# Side-chain edits in a minibinder against a Flavobacteriales DUF4142 protein

A phenylalanine near the C-terminus marked the binding site on the target, a DUF4142 domain-containing protein from Flavobacteriales. The starting design, a 78-residue minibinder, gathered side chains from its second and third helices around that ring. All structures here were predicted, and the verdicts on binding came from scoring their interfaces, not from measurement.

Target: MKNIFTIIVMFAAITFNAQTDKEYFELIKKTAKVEAKQYVYTGLNLNNAELIAFDPVFDQYLKEEGRIMLSKIALFDAYANNASNYSDEQINNLNKNVFKYDLQRSKLNKKYYPKFVKAIGVDKATTFFFLKKYLDNQVEMAKLEFLAH

Starting binder: SWRGLPKKERVRIQKKYFKKIFESLMKHKESIREYYGEDVVNLMDRIMRILDSDDDDISEPVLFFIFVFAKQLLIQLN

Each step edited the incumbent, the best binder up to that point.

## 1. L25S

Leu25, in the binder's first helix, only grazed target Phe25. Replacing it with serine was predicted to be harmless, and the starting design stayed. Ser25 made no lasting contact, so the leucine had probably contributed little.

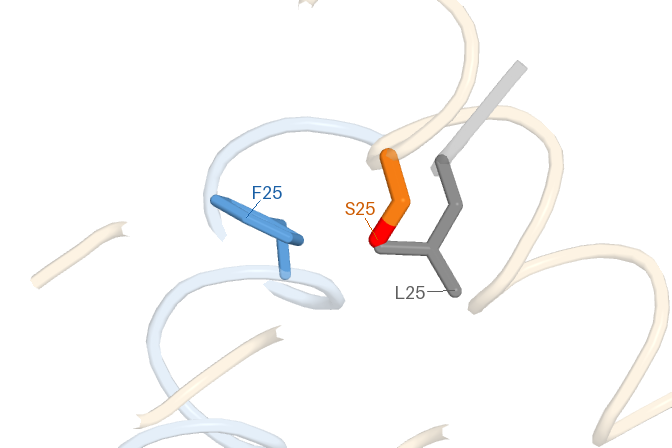
L25S beside target Phe25, with the old side chain gray, the new one orange and target residues blue. Each close-up shows one of several predicted models, with close polar atoms joined by dashes; only those that persist from model to model count as bonds in the text.

## 2. F67Y

Binder Phe67, in helix 3, brushed target Glu35. Tyrosine was predicted to improve binding and was carried forward. It packed against target Ile7, Phe11 and Glu35 and hydrogen-bonded to that glutamate. A ring tipped with a hydroxyl likely suited this border between nonpolar and charged surface.

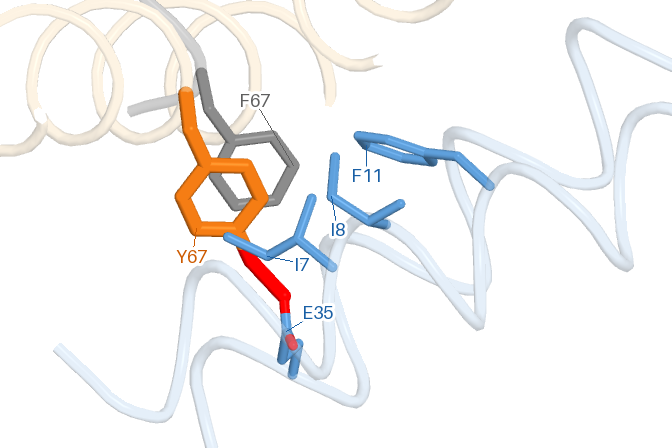
F67Y with target Ile7, Ile8, Phe11 and Glu35.

## 3. F18L and P61S

Binder Phe18, in helix 1, skimmed target Ile7, while Pro61, in helix 3, rested on target Glu145. The pair was superior by the score and entered the incumbent. Leu18 had no steady partner, Ser61 kept the proline's contact, and binder Ser59 gained a hydrogen bond to target Glu145. Removing proline may have let the adjoining loop settle, though neither edit was tested alone.

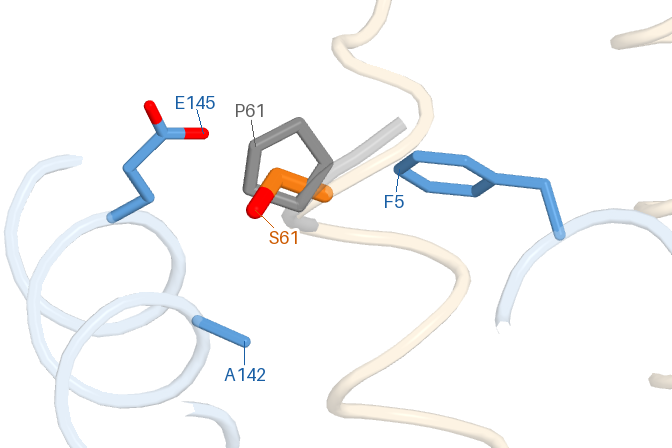
P61S with target Phe5, Ala142 and Glu145.

## 4. L43F

In binder helix 2, Leu43 lay against target Ile73, Ala74, Asp77 and Phe146. Phenylalanine was predicted to impair binding and was dropped. It kept those partners except Ala74, perhaps because the rigid ring fitted the space less well.

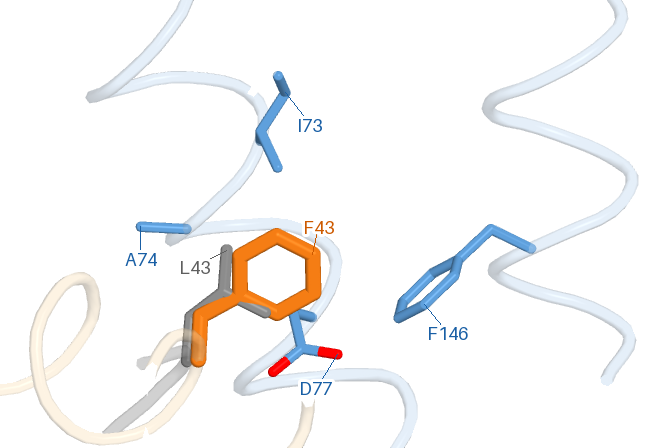
L43F among target Ile73, Ala74, Asp77 and Phe146.

## 5. R46L and I75L

Binder Arg46, in helix 2, formed a salt bridge with target Asp77 and touched Asn81 and Phe146. Binder Ile75, in helix 3, met target Lys33 and Lys63. Far inferior by the score, the variant was discarded. It could not be placed reliably on the target. Losing the salt bridge was a plausible cause, but the edits' effects could not be separated.

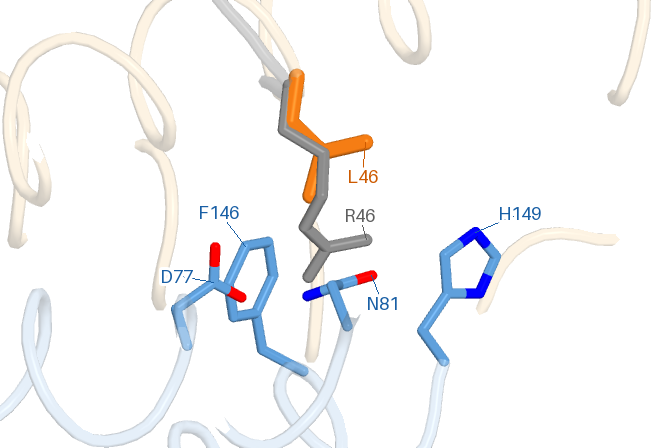
R46L laid onto the earlier design's pose, near target Asp77, Asn81, Phe146 and His149.

## 6. Y35E and Y36L

In binder helix 1, Tyr35 scarcely reached target Arg67, while Tyr36 leaned on it. Together the edits were predicted to improve binding greatly, and both were kept. Binder Glu35 made a backbone hydrogen bond with target Arg67, and Leu36 touched target Leu70 as well as Arg67. Better nonpolar packing and an acid near the arginine may each have helped.

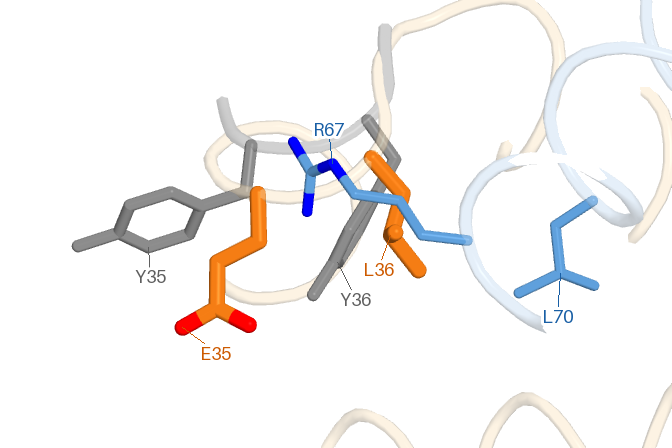
Y36L and Y35E beside target Arg67 and Leu70.

## 7. L74F and L77N

Late in binder helix 3, Leu74 nestled among target Phe25, Ile28, Lys29 and Ala32, and binder Leu77 also touched that Phe25. The pair was predicted to be very harmful, so the incumbent stood. Phe74 lost target Ala32, and Asn77 made only glancing contacts. Crowding, lost nonpolar surface or both could have been responsible.

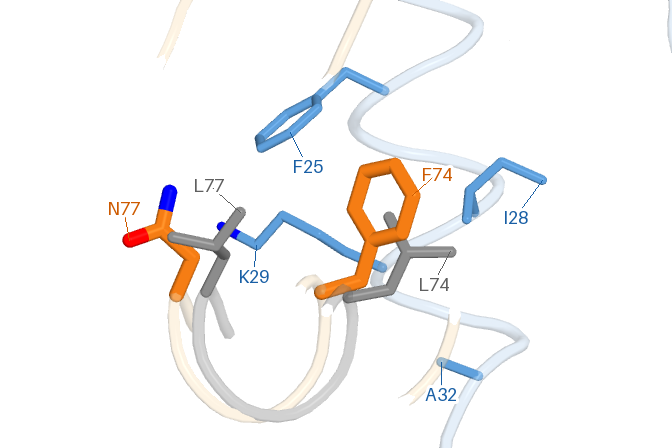
L74F and L77N with target Phe25, Ile28, Lys29 and Ala32.

## 8. Q14M

Binder Gln14, in helix 1, lay on target Phe5 and Ile8. Methionine left predicted binding about the same and was not adopted. It additionally reached target Ile4, but more packing there apparently offered little.

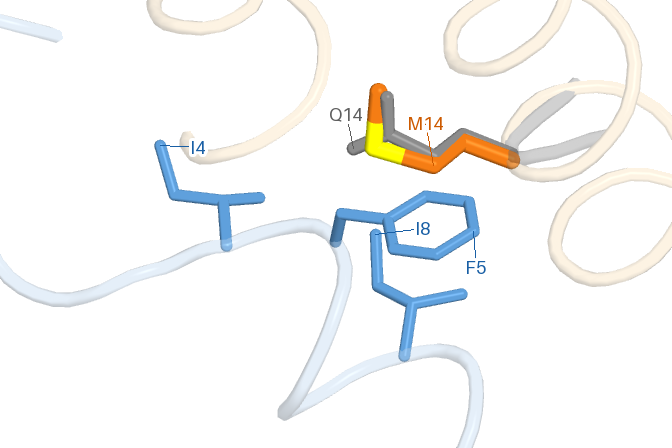
Q14M with target Ile4, Phe5 and Ile8.

## 9. I75D

In this incumbent, binder Ile75 only lightly touched target Ala32, Lys33, Ala36 and Lys63. Aspartate was predicted to impair binding severely and was rejected. It grazed the lysines without forming a salt bridge, and helix 1 contacts rearranged. The likely cost was a charge partly shielded from water without a firm partner.

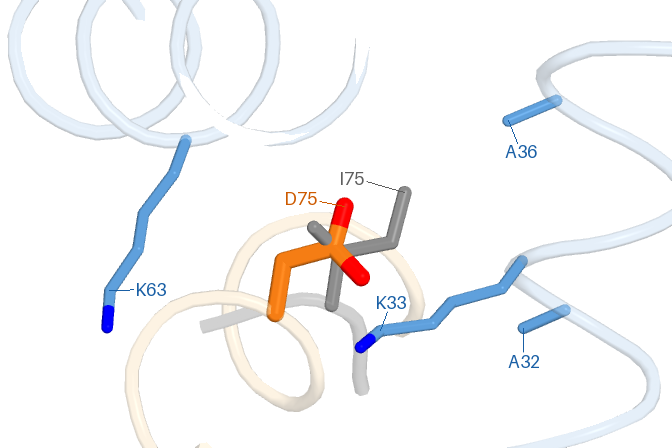
I75D near target Ala32, Lys33, Ala36 and Lys63.

## 10. L43V

Binder Leu43 still contacted target Ile73, Ala74, Asp77 and Phe146. Valine was comparable by the score, leaving the incumbent in place. Of those partners it gave up only Ile73. Read alongside L43F, this suggested that the position tolerated shrinking better than added bulk.

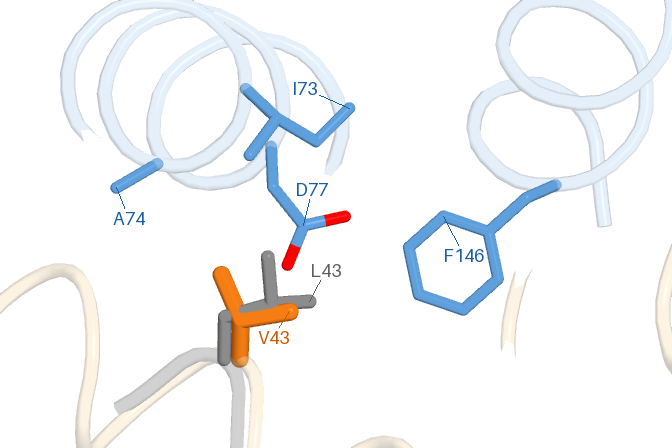
L43V among target Ile73, Ala74, Asp77 and Phe146.

## 11. V40R

Val40, in binder helix 2, sat against target Leu70 and Ala74. Arginine was predicted to be highly harmful and was set aside. It found no stable partner, and the binder shifted, losing contacts with target Phe5 and Phe11. A long, charged side chain probably could not fit this close nonpolar patch.

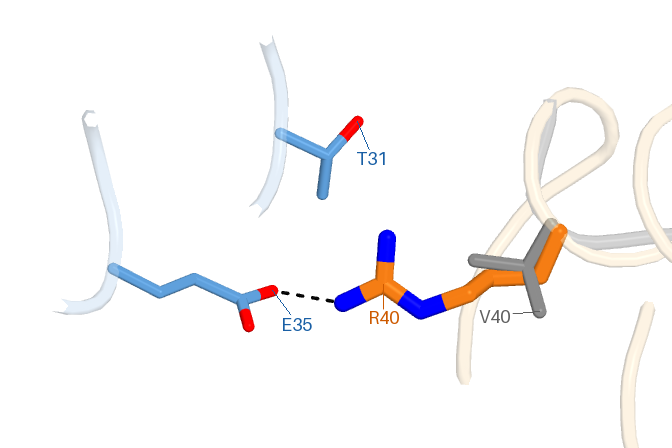
V40R with the old binder laid onto the new pose, near target Thr31 and Glu35.

## 12. I21L

Binder Ile21, in helix 1, touched target Phe11. The swap to leucine was predicted to be harmless but was not retained. Leu21 held that contact and added target Ile28, suggesting that either aliphatic shape served.

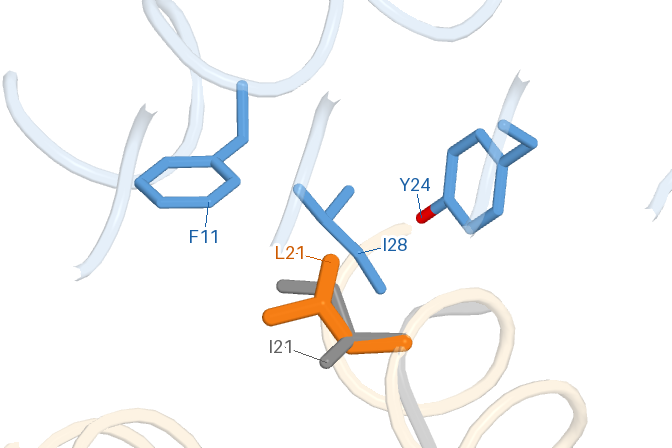
I21L with target Phe11, Tyr24 and Ile28.

## 13. V40R and I58V

Binder Val40 rested on target Leu70 and Ala74, and Ile58, in the loop before helix 3, on target His149. This variant was far inferior by the score and went no further. Neither new residue held a contact, and the binder again moved. Since V40R had done similar damage alone, it probably sufficed here.

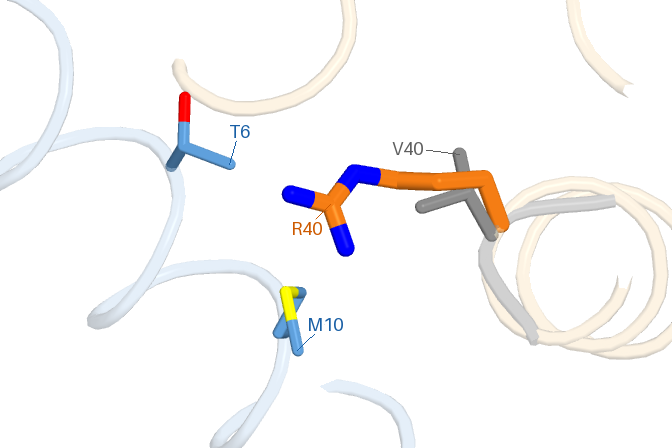
V40R with the old binder laid onto the new pose, near target Thr6 and Met10.

## 14. S59K and L74E

The binder's loop residue Ser59 hydrogen-bonded to target Glu145, while Leu74 lay among target Phe25, Ile28, Lys29 and Ala32. The edits were predicted to impair binding sharply, and neither was kept. Lys59 formed a salt bridge with target Glu145, but Glu74 disengaged and the pose changed. Charge on a largely nonpolar patch seemed the likelier cause, although it was not isolated.

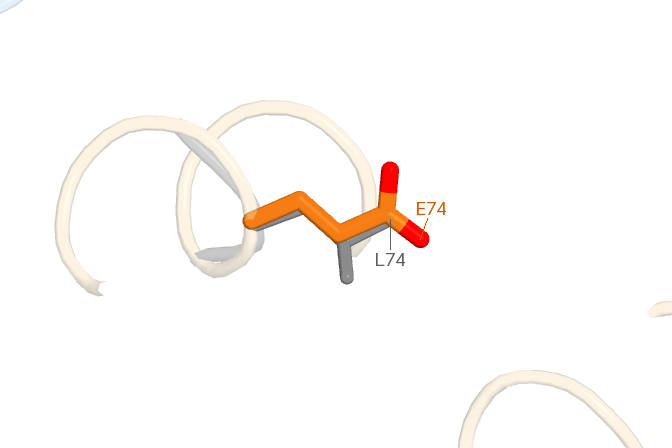
L74E with the old binder laid onto the new pose and no target residue close enough to draw.

## 15. Y67W and L77Q

Binder Tyr67 touched target Ile7, Ile8 and Phe11 and hydrogen-bonded to target Glu35, while Leu77 met target Phe25. The pair was predicted to be harmless, and the incumbent remained. Trp67 lost the hydrogen bond and target Ile8 but reached Ile4 and Ala32. Gln77 kept target Phe25 and made a backbone hydrogen bond with Lys29. Gains may have balanced losses.

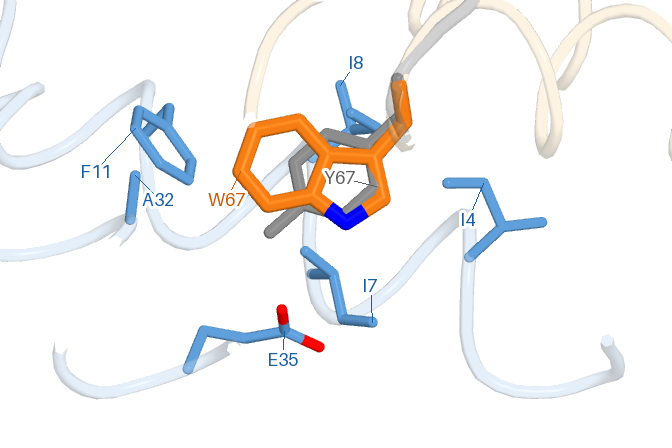
Y67W with target Ile4, Ile7, Ile8, Phe11, Ala32 and Glu35.

## 16. K27N and N78T

Binder Lys27, in helix 1, formed a salt bridge with target Asp21, and the terminal Asn78 hydrogen-bonded to the backbone of target Lys29. By the score the variant roughly tied, and it was not adopted. Asn27 lost contact, while Thr78 touched target Lys29 and made a backbone hydrogen bond with Lys63. The salt bridge appeared dispensable, perhaps because water competed for its charges.

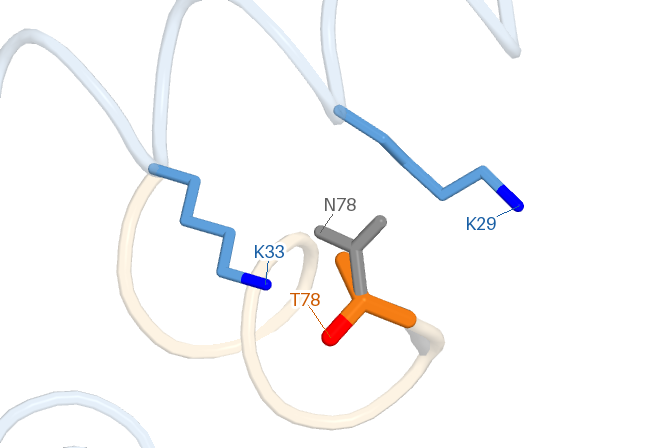
N78T beside target Lys29 and Lys33.

## 17. L25Y and L74G

Binder Leu25 lay just within reach of target Phe25, whereas Leu74 pressed on target Phe25, Ile28, Lys29 and Ala32. The combination was predicted to be harmful and was dropped. Tyr25 packed against target Phe25 and Ile28, but Gly74 kept only faint contacts. The ring probably could not make up for the missing leucine, and glycine may also have loosened the helix.

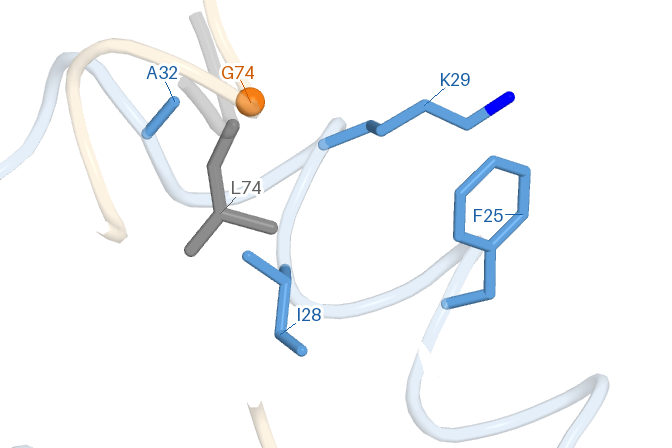
L74G with target Phe25, Ile28, Lys29 and Ala32.

## 18. F65Y and Q76I

In binder helix 3, Phe65 contacted target Ile73, Ala142, Lys143 and Phe146. Binder Gln76 touched target Lys63, Arg67 and Leu70, hydrogen-bonding to the lysine's backbone. Predicted binding hardly changed, and the incumbent held. Tyr65 added target Val139, while Ile76 lost the hydrogen bond and lay on target Gly66, Arg67 and Leu70. New packing may have offset that loss.

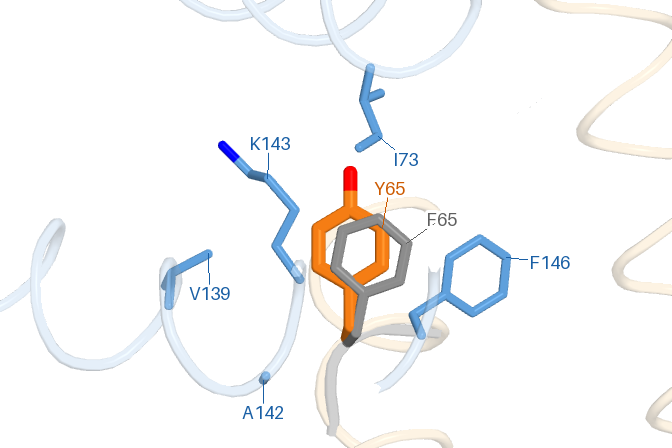
F65Y with target Ile73, Val139, Ala142, Lys143 and Phe146.

## What this target wants from a binder

The best design came from step 6 and carried F18L, Y35E, Y36L, P61S and F67Y. It was far superior to the start by the score, with a confidently predicted interface.

Final binder: SWRGLPKKERVRIQKKYLKKIFESLMKHKESIREELGEDVVNLMDRIMRILDSDDDDISESVLFFIYVFAKQLLIQLN

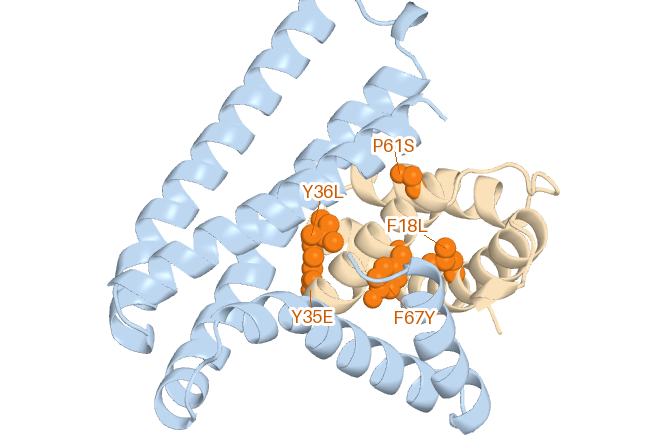
The final complex, with the target pale blue, the binder pale orange and side chains differing from the start as orange spheres.

The predictions favored compact nonpolar side chains along target Leu70, Ile73 and Ala74, supplied by binder Leu36, Val40 and leucine or valine at position 43. They also favored binder Leu74 against target Phe25, Ile28 and Ala32: every variant replacing it fared worse, though each carried another edit. Binder Ile47, Ile50, Val62, Phe65 and Ile66 surrounded target Phe146, a cluster that went largely untested.

Near the target's charges, the preferred design offered a hydrogen-bonding aromatic at position 67 to target Glu35, serines at 59 and 61 to target Glu145, Arg46 to target Asp77, and glutamate at 35 beside target Arg67. Of these, only Tyr67 was tested alone.

The predictions argued against arginine at binder position 40, aspartate at 75, a bulky ring at 43 and probably charge at 74. Extra contacts often brought no predicted gain, and a light contact did not always make a position safe to change.